Designing a minibinder for a putative bacterial endonuclease

The target is a putative endonuclease from bacteria, possibly a single domain of it: MAFYVYMLECADKSLYTGFTDDLEKRLASHNAGEGAKYTRSRGPCRLVYAEAFDTKHEALSREWHIKHTMSRNEKLKMIDDSNNILKK

The starting design is an 89-residue minibinder: SRKEKRRRYFFEVMDALDTLKEAIEAGPEVTIKEIDARFEFIEALFKKYKKYFKPSQIRKIKRKIRENRKLYKKMKKKRKREKKAKKNQ

Predicted starting complex, target first:
Amino acid sequence: MAFYVYMLECADKSLYTGFTDDLEKRLASHNAGEGAKYTRSRGPCRLVYAEAFDTKHEALSREWHIKHTMSRNEKLKMIDDSNNILKK
Amino acid sequence: SRKEKRRRYFFEVMDALDTLKEAIEAGPEVTIKEIDARFEFIEALFKKYKKYFKPSQIRKIKRKIRENRKLYKKMKKKRKREKKAKKNQ
């Protein structure tokens, strides 16, 4: 069973970082406009980054790091990173 | 330094508590599994870093955990009522 950290790019170009145990369900919810409060009013969002972890603790630590310690430029560089499972 | 570590770790725990509150308030799209995972993560962080905190910081963290547990209980009751109402239609 895997846990995921992901980033969405929304219509206003903002980057949203999230955690989920079900990436497909979470993305469908965001695309339907039912995502987290932060993303509801920002229009359609597209998935630009995903990273899989074996444990929820590792994933949540990663989510926190991305969300609170990384600059926008560092986040944009992640999109092309080898850790991004969307690029494989 | 120990003082810098205390400040950083306290910020990390408090920030995780704020994120947990946001997740609880986000609505039905956030799963119970996700919220439970976030509580477990915070409890693990608190246990790991507790030795660095002043008593006042420990009291504040415990209070915020209790507040989030109350909020979560309310949210679960609301989801049960909504699920029951939908099933009865």

The site on the target mixes greasy and charged surfaces. Strands contribute Y16, F19 and T20, and loops contribute D21, E34, G35 and A36. Helices supply R26 and R40, along with K56, H57, L60, S61, E63, W64, K67 and H68.

All structures and binding changes here are computed predictions, and none has been checked by experiment. Each trial mutates the parent sequence, meaning the best design so far. At first that is the starting design, which has no reliably predicted position on the target.

1. What does E29→K do in a loop of the binder? Result: Predicted affinity falls. The mutation swaps a negative side chain for a positive one, but neither version settles convincingly on the target, so there are no contacts to explain the drop. The parent sequence keeps E29.

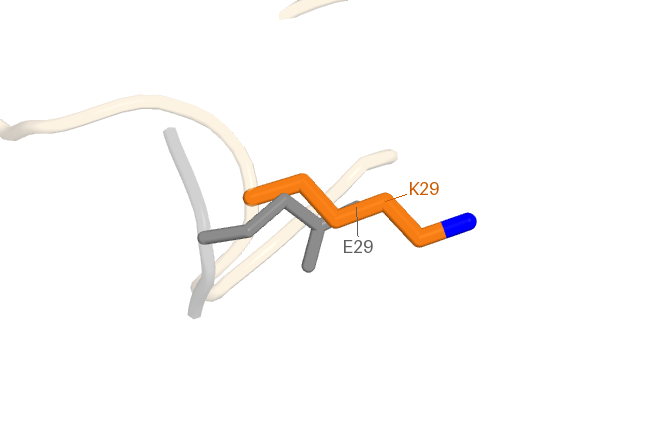
Binder mutation E29→K, with the old binder overlaid on the new pose, the old side chain gray and the new one orange; target residues, blue in close-ups, are too distant to appear here. Dashes in these pictures mark polar contacts in a single prediction; some don't hold up in repeat predictions, and the text doesn't count them.

2. How does E12→Y, in the binder's first helix, fare? Result: Computed binding is about the same. Tyrosine removes a charge and offers a broad aromatic face, yet the binder's placement remains uncertain. The mutation is not kept.

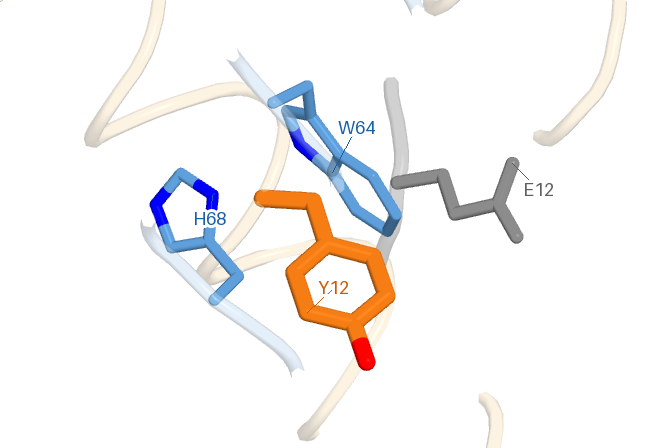
Binder mutation E12→Y beside target W64 and H68.

3. What happens with D15→E and E22→S in the first helix, E29→A in the loop and F41→M in the second helix? Result: The combination is predicted to impair binding and is dropped. It removes two negative charges and an aromatic ring. With no dependable interface before or after, the loss cannot be traced to any one change.

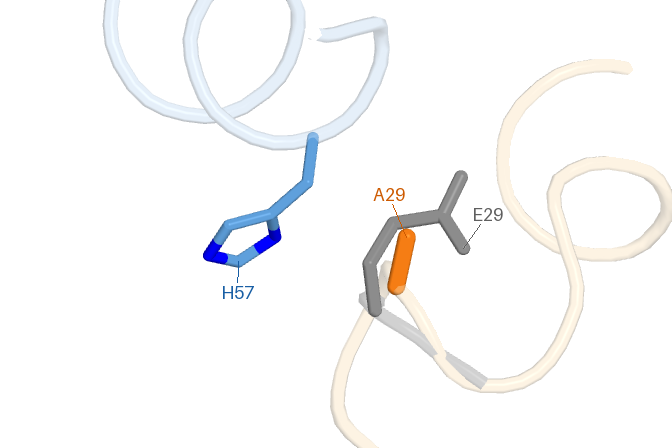
Binder mutation E29→A and target H57, with the old binder overlaid on the new pose.

4. What is the effect of A37→L in the second helix? Result: Predicted affinity decreases, so alanine stays. Leucine is comfortable in helices and adds hydrophobic surface, but neither design has a defined interface that could show why it does worse.

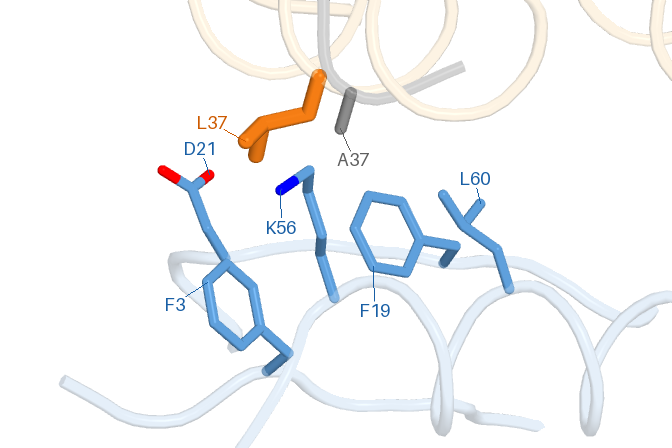
Binder mutation A37→L among target F3, F19, D21, K56 and L60.

5. What about E29→Y in the loop, with E34→D, A37→I and F41→S in the second helix? Result: This variant is a poorer predicted binder and is set aside. Its position on the target is still unresolved. Aspartate, isoleucine and serine generally favor helices less than the residues they replace, which may contribute, though the mutations are not tested separately.

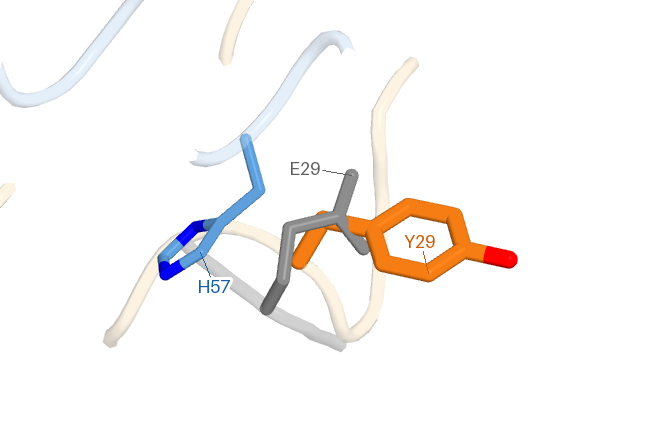
Binder mutation E29→Y and target H57, with the old binder overlaid on the new pose.

6. How does the second helix respond to A37→K? Result: Computed binding goes down, again without a trustworthy model of the contacts. Both a greasy and a charged replacement have now done worse than alanine, which suggests that small size matters at binder position 37. The starting design remains the parent sequence.

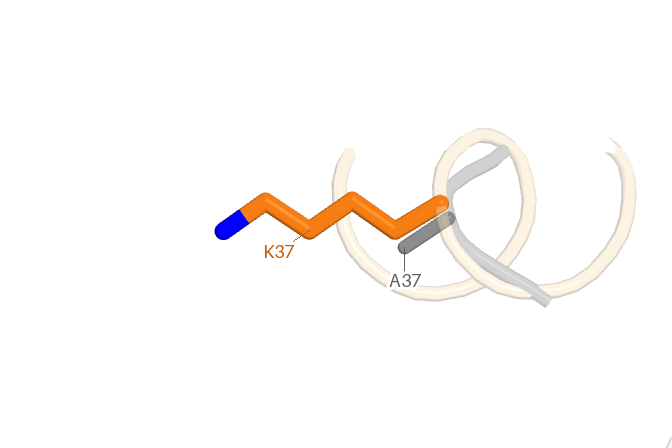
Binder mutation A37→K, with the old binder overlaid on the new pose and no target residue near enough to draw.

7. What does E12→Q do in the first helix? Result: Predicted affinity rises. The binder now takes a well-defined position, with its Q12 resting against target W64. Glutamine has nearly the shape of glutamate but carries a neutral amide, which is probably easier to shield from water beside a tryptophan ring. This variant becomes the parent sequence.

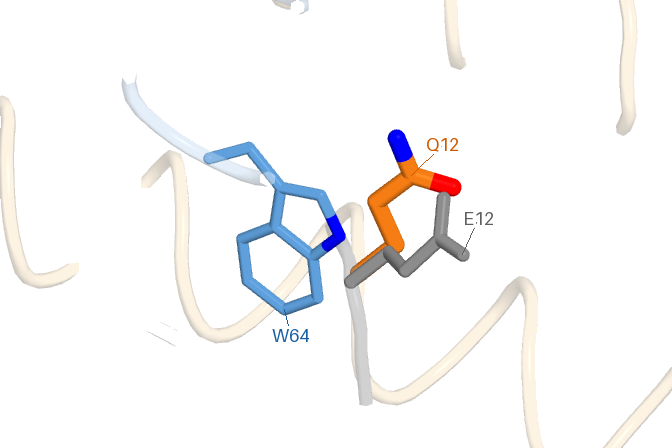
Binder mutation E12→Q beside target W64.

8. How does Q12→L compare at the same position? Result: It is predicted to impair binding, and Q12 stays. Leucine still lies against target W64, but the interface shifts elsewhere: binder E40 loses contact with target K56, and binder E34 is no longer close to the like-charged target D21. That separation should be helpful, so the contacts explain the result only partly. A greasier neighbor for tryptophan is not automatically a better one.

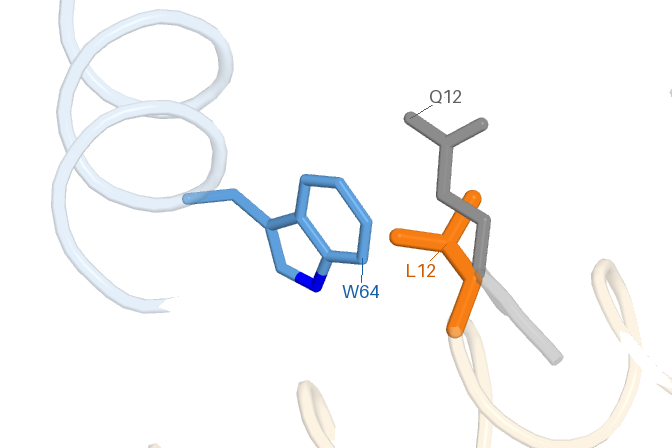
Binder mutation Q12→L beside target W64.

9. And what about Q12→D? Result: Predicted affinity falls. Where glutamine leaned on target W64, the aspartate variant has no reliable placement at all. Both acids tried at binder position 12 share that problem, suggesting that negative charge is unwelcome here. Given the tyrosine and leucine results, a slim, neutral, polar side chain seems to fit best, and Q12 is retained.

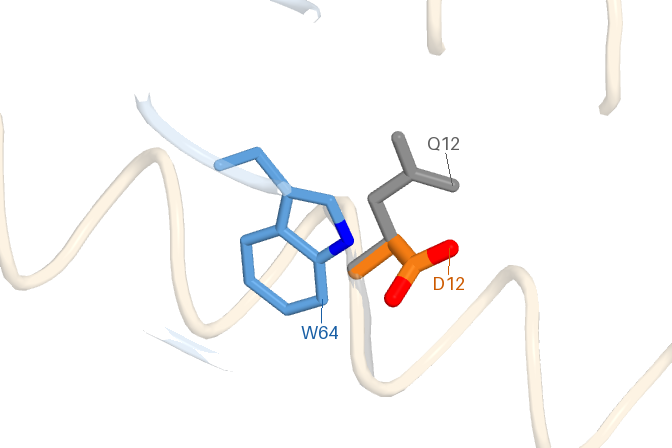
Binder mutation Q12→D and target W64, overlaid on the parent's pose.

10. What follows from E34→L in the binder's second helix? Result: Computed binding goes down, and the mutation is discarded. In the parent sequence, binder E34 touches target F19 and forms a salt bridge with target R26, while sitting near the negative target D21. Leucine removes that possible repulsion but cannot make the salt bridge, and the binder's position becomes uncertain. The glutamate appears to give more than it costs.

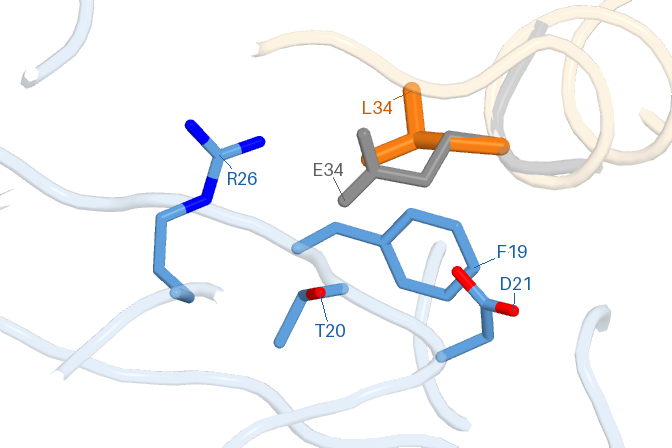
Binder mutation E34→L and target F19, T20, D21 and R26, overlaid on the parent's pose.

11. What happens when E29→L in the loop joins K33→E, E34→F and A37→V in the second helix? Result: Predicted affinity decreases sharply. Beforehand, binder E29 meets target G35, binder K33 meets target D21, binder E34 engages target F19 and R26, and binder A37 nestles against target F19 and K56. Afterwards, no clear interface remains. An acid facing target D21, a lost salt bridge and crowding are all plausible causes, but none is isolated. The parent sequence stands.

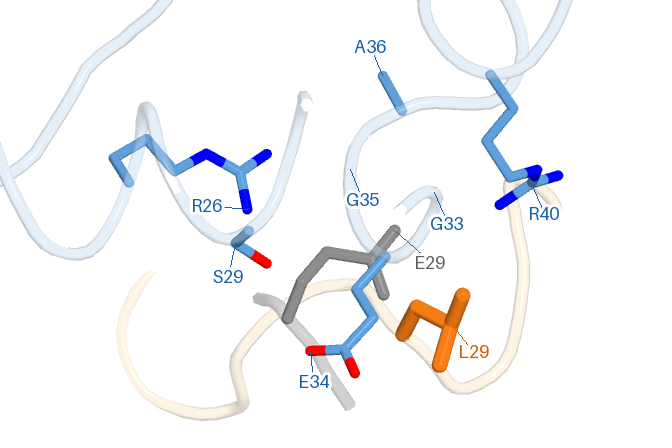
Binder mutation E29→L near target R26, E34, G35, A36 and R40.

12. What does A44→V do farther along the second helix? Result: Predicted affinity is essentially unchanged. Binder A44 only grazes target H57, and the larger valine makes fuller contact with it. The extra contact brings no evident benefit, perhaps because valine is less suited to a helix, so alanine is kept.

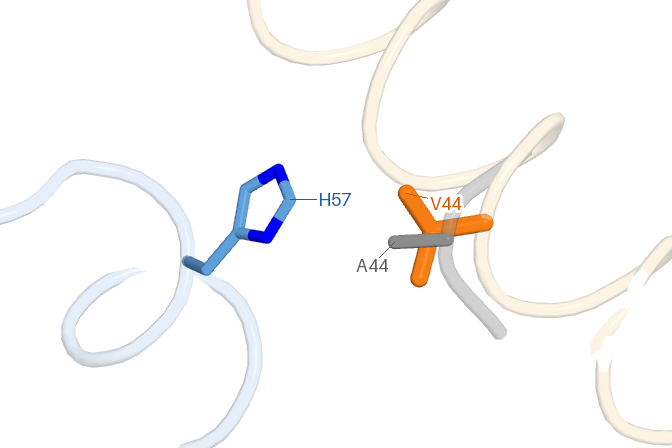
Binder mutation A44→V beside target H57.

13. How does R38→D in the second helix turn out? Result: The variant is a far poorer predicted binder. Binder R38 lays its long side chain across target F19 and L60 and ends in a salt bridge with target E63. With aspartate, the complex is no longer well defined. A short acid probably cannot cover that hydrophobic patch and would tend to repel target E63. R38 stays.

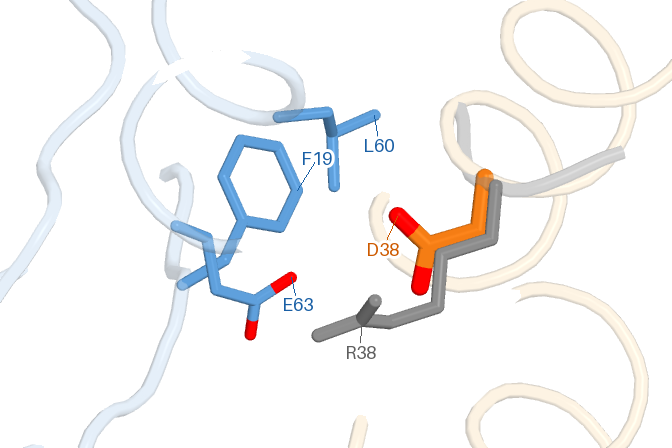
Binder mutation R38→D and target F19, L60 and E63, overlaid on the parent's pose.

14. What comes of F11→N and D15→E in the first helix, V30→I in the loop and R38→A in the second helix? Result: Computed binding goes down steeply, and the set is rejected. In the parent sequence, binder F11 lies against target W64, binder D15 hydrogen-bonds to target H68, and binder V30 brushes target R26. The variant has no dependable placement. Losing the aromatic ring, or the arginine's reach to target F19, L60 and E63, could account for this, but the effects cannot be separated.

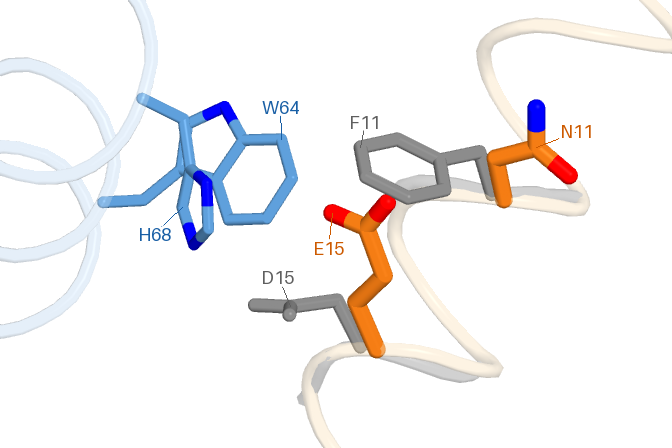
Binder mutations D15→E and F11→N with target W64 and H68, overlaid on the parent's pose.

15. What is the effect of D15→T in the first helix? Result: It is predicted to improve binding greatly. Aspartate touched target H68 and hydrogen-bonded to it, whereas threonine stays against H68 and directs its hydrogen bond to target W64. A neutral side chain with both a hydroxyl and a methyl group may suit these rings better than an acid does. The change also reaches across the interface. Binder A26 gains a backbone hydrogen bond with target R40, while hydrogen bonds from binder T19 to target K67 and from binder T31 to target D21 disappear, as does the contact between binder E40 and target K56. T15 joins Q12 in the parent sequence.

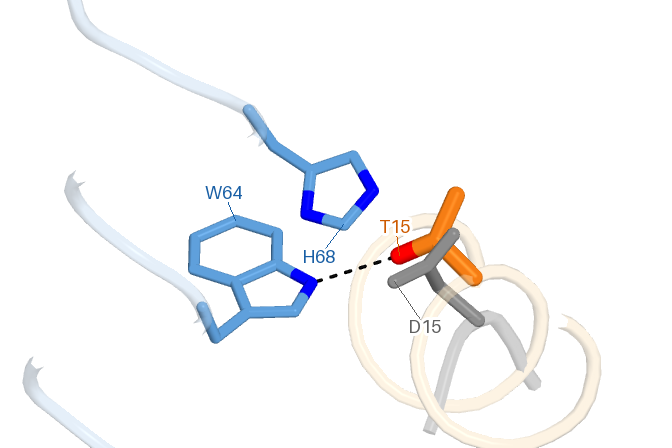
Binder mutation D15→T beside target W64 and H68.

16. How does E34→L in the second helix behave in this new parent sequence? Result: Predicted affinity falls a long way, so glutamate stays. Here binder E34 simply rests against target F19, a job leucine might seem able to do, yet the variant loses its defined position. That contact alone does not explain the result. Still, leucine has now done worse in two backgrounds, suggesting that the polar end of glutamate matters.

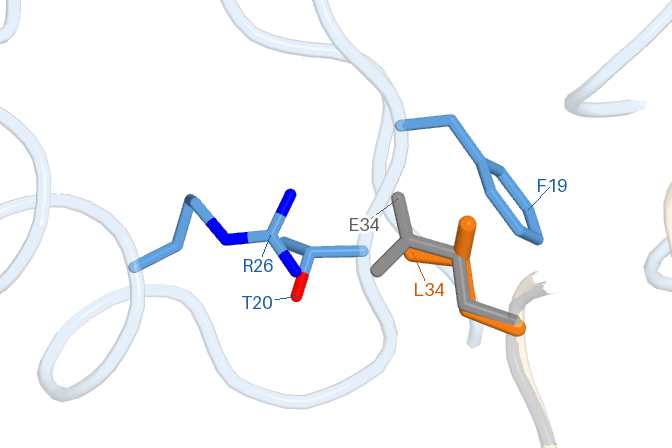
Binder mutation E34→L and target F19, T20 and R26, overlaid on the parent's pose.

17. What about E25→L and A26→L in the first helix, together with E34→A and R38→K in the second? Result: These mutations are predicted to impair binding severely and are not kept. Binder E25 had no lasting target contact, but binder A26 touched target A36 and made the backbone hydrogen bond with target R40. Binder E34 and R38 both covered target F19, with the arginine also reaching target L60 and E63. The variant cannot be placed reliably. Keeping a positive charge at position 38 is not enough in this combination, although lysine is never tested alone.

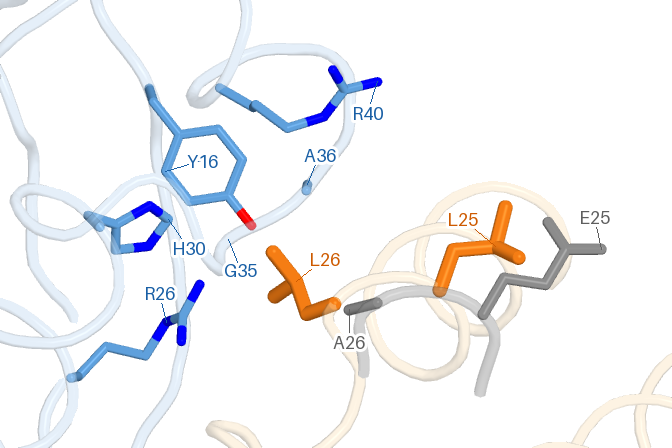
Binder mutations A26→L and E25→L near target Y16, R26, H30, G35, A36 and R40.

18. What happens with A26→E in the first helix, E29→Q and T31→N in the loop, and F41→H in the second helix? Result: Predicted affinity increases. Binder E26 preserves alanine's contact with target A36 and its backbone hydrogen bond with target R40, while adding contact with target G35 and a salt bridge to target R26. Binder position 29 gives up a backbone hydrogen bond with target R26 and now only skims target E34. Binder N31 hydrogen-bonds to target D21, where threonine had no steady partner. Binder H41 stays against target H57 and L60, as phenylalanine did, losing target S61 but gaining a hydrogen bond to H57. Elsewhere, binder E34 now touches target T20 and binder E40 returns to target K56. Better polar pairing is a likely reason for the gain, but the credit belongs to the group. All four mutations enter the parent sequence.

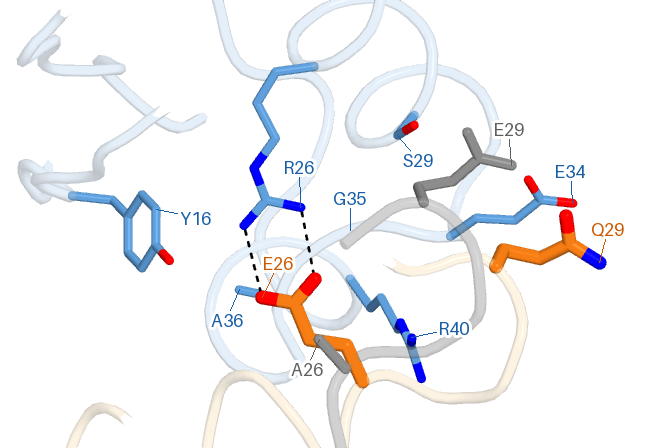
Binder mutations A26→E and E29→Q near target Y16, R26, E34, G35, A36 and R40.

19. What does E26→R do in the binder's first helix? Result: Computed binding goes down sharply. Glutamate paired with target R26, lay along target G35 and A36, and made a backbone hydrogen bond with target R40. With arginine in its place, the binder has no convincing position. A bulky positive side chain near the target's own arginines probably replaces attraction with repulsion, a problem the earlier small, neutral alanine would not have. Binder E26 is kept.

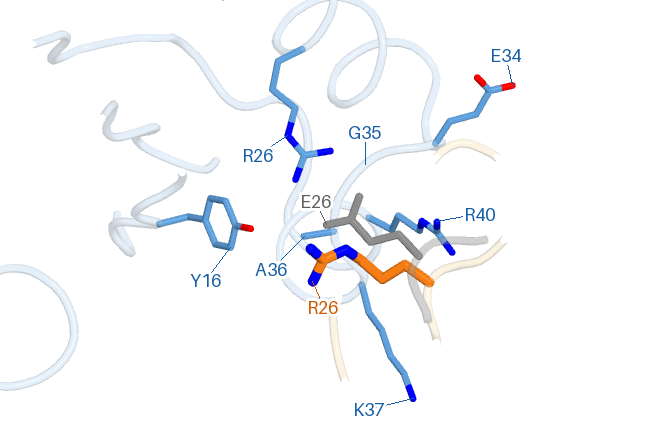
Binder mutation E26→R and target Y16, R26, G35, A36, K37 and R40, overlaid on the parent's pose.

The best design overall comes from trial 18 and carries E12→Q, D15→T, A26→E, E29→Q, T31→N and F41→H. It is a far better predicted binder than the starting design, and its interface is modelled with confidence.

Its sequence is: SRKEKRRRYFFQVMTALDTLKEAIEEGPQVNIKEIDARFEHIEALFKKYKKYFKPSQIRKIKRKIRENRKLYKKMKKKRKREKKAKKNQ

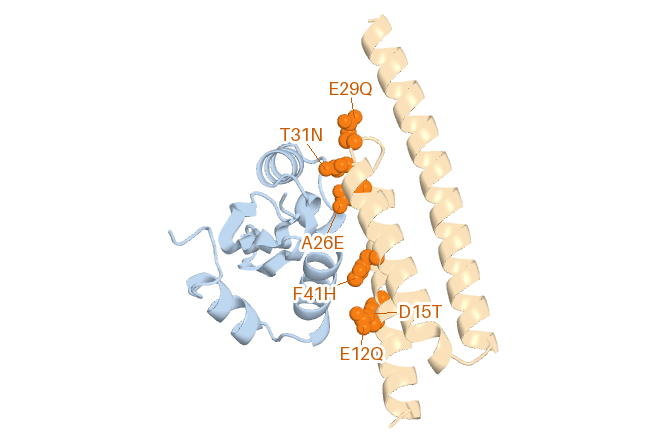
The whole final complex, with the target pale blue, the binder pale orange and the side chains that differ from the start shown as orange spheres.

Around target W64 and H68, the predictions favor uncharged side chains on the binder's first helix. Aromatic F11 and the amide-bearing Q12 lie against the tryptophan, while T15 hydrogen-bonds to it and touches the histidine. Q12 and T15 have the clearest support, since each raises predicted affinity as a single mutation.

Across target F19 and L60, they favor side chains on the second helix that combine a carbon-rich stem with a charged tip. Binder R38 covers the patch and pairs with target E63, and binder E34 lies on target F19 while hydrogen-bonding to target T20. Alongside them, binder A37 seems best left small.

Around these patches, the favored design matches polar partners. Binder E26, K33 and E40 form salt bridges with target R26, D21 and K56, respectively, and binder N31 and H41 hydrogen-bond to target D21 and H57. Of these binder positions, only 26 is probed by a single mutation.

The predictions argue against acids at binder positions 12, 15 and 38, arginine at 26, leucine at 12 or 34, and larger side chains at 37. Simply adding hydrophobic bulk brings no computed gain in these trials. What they favor is neutral contact at the target's tryptophan and complementary charges across the rest of the site.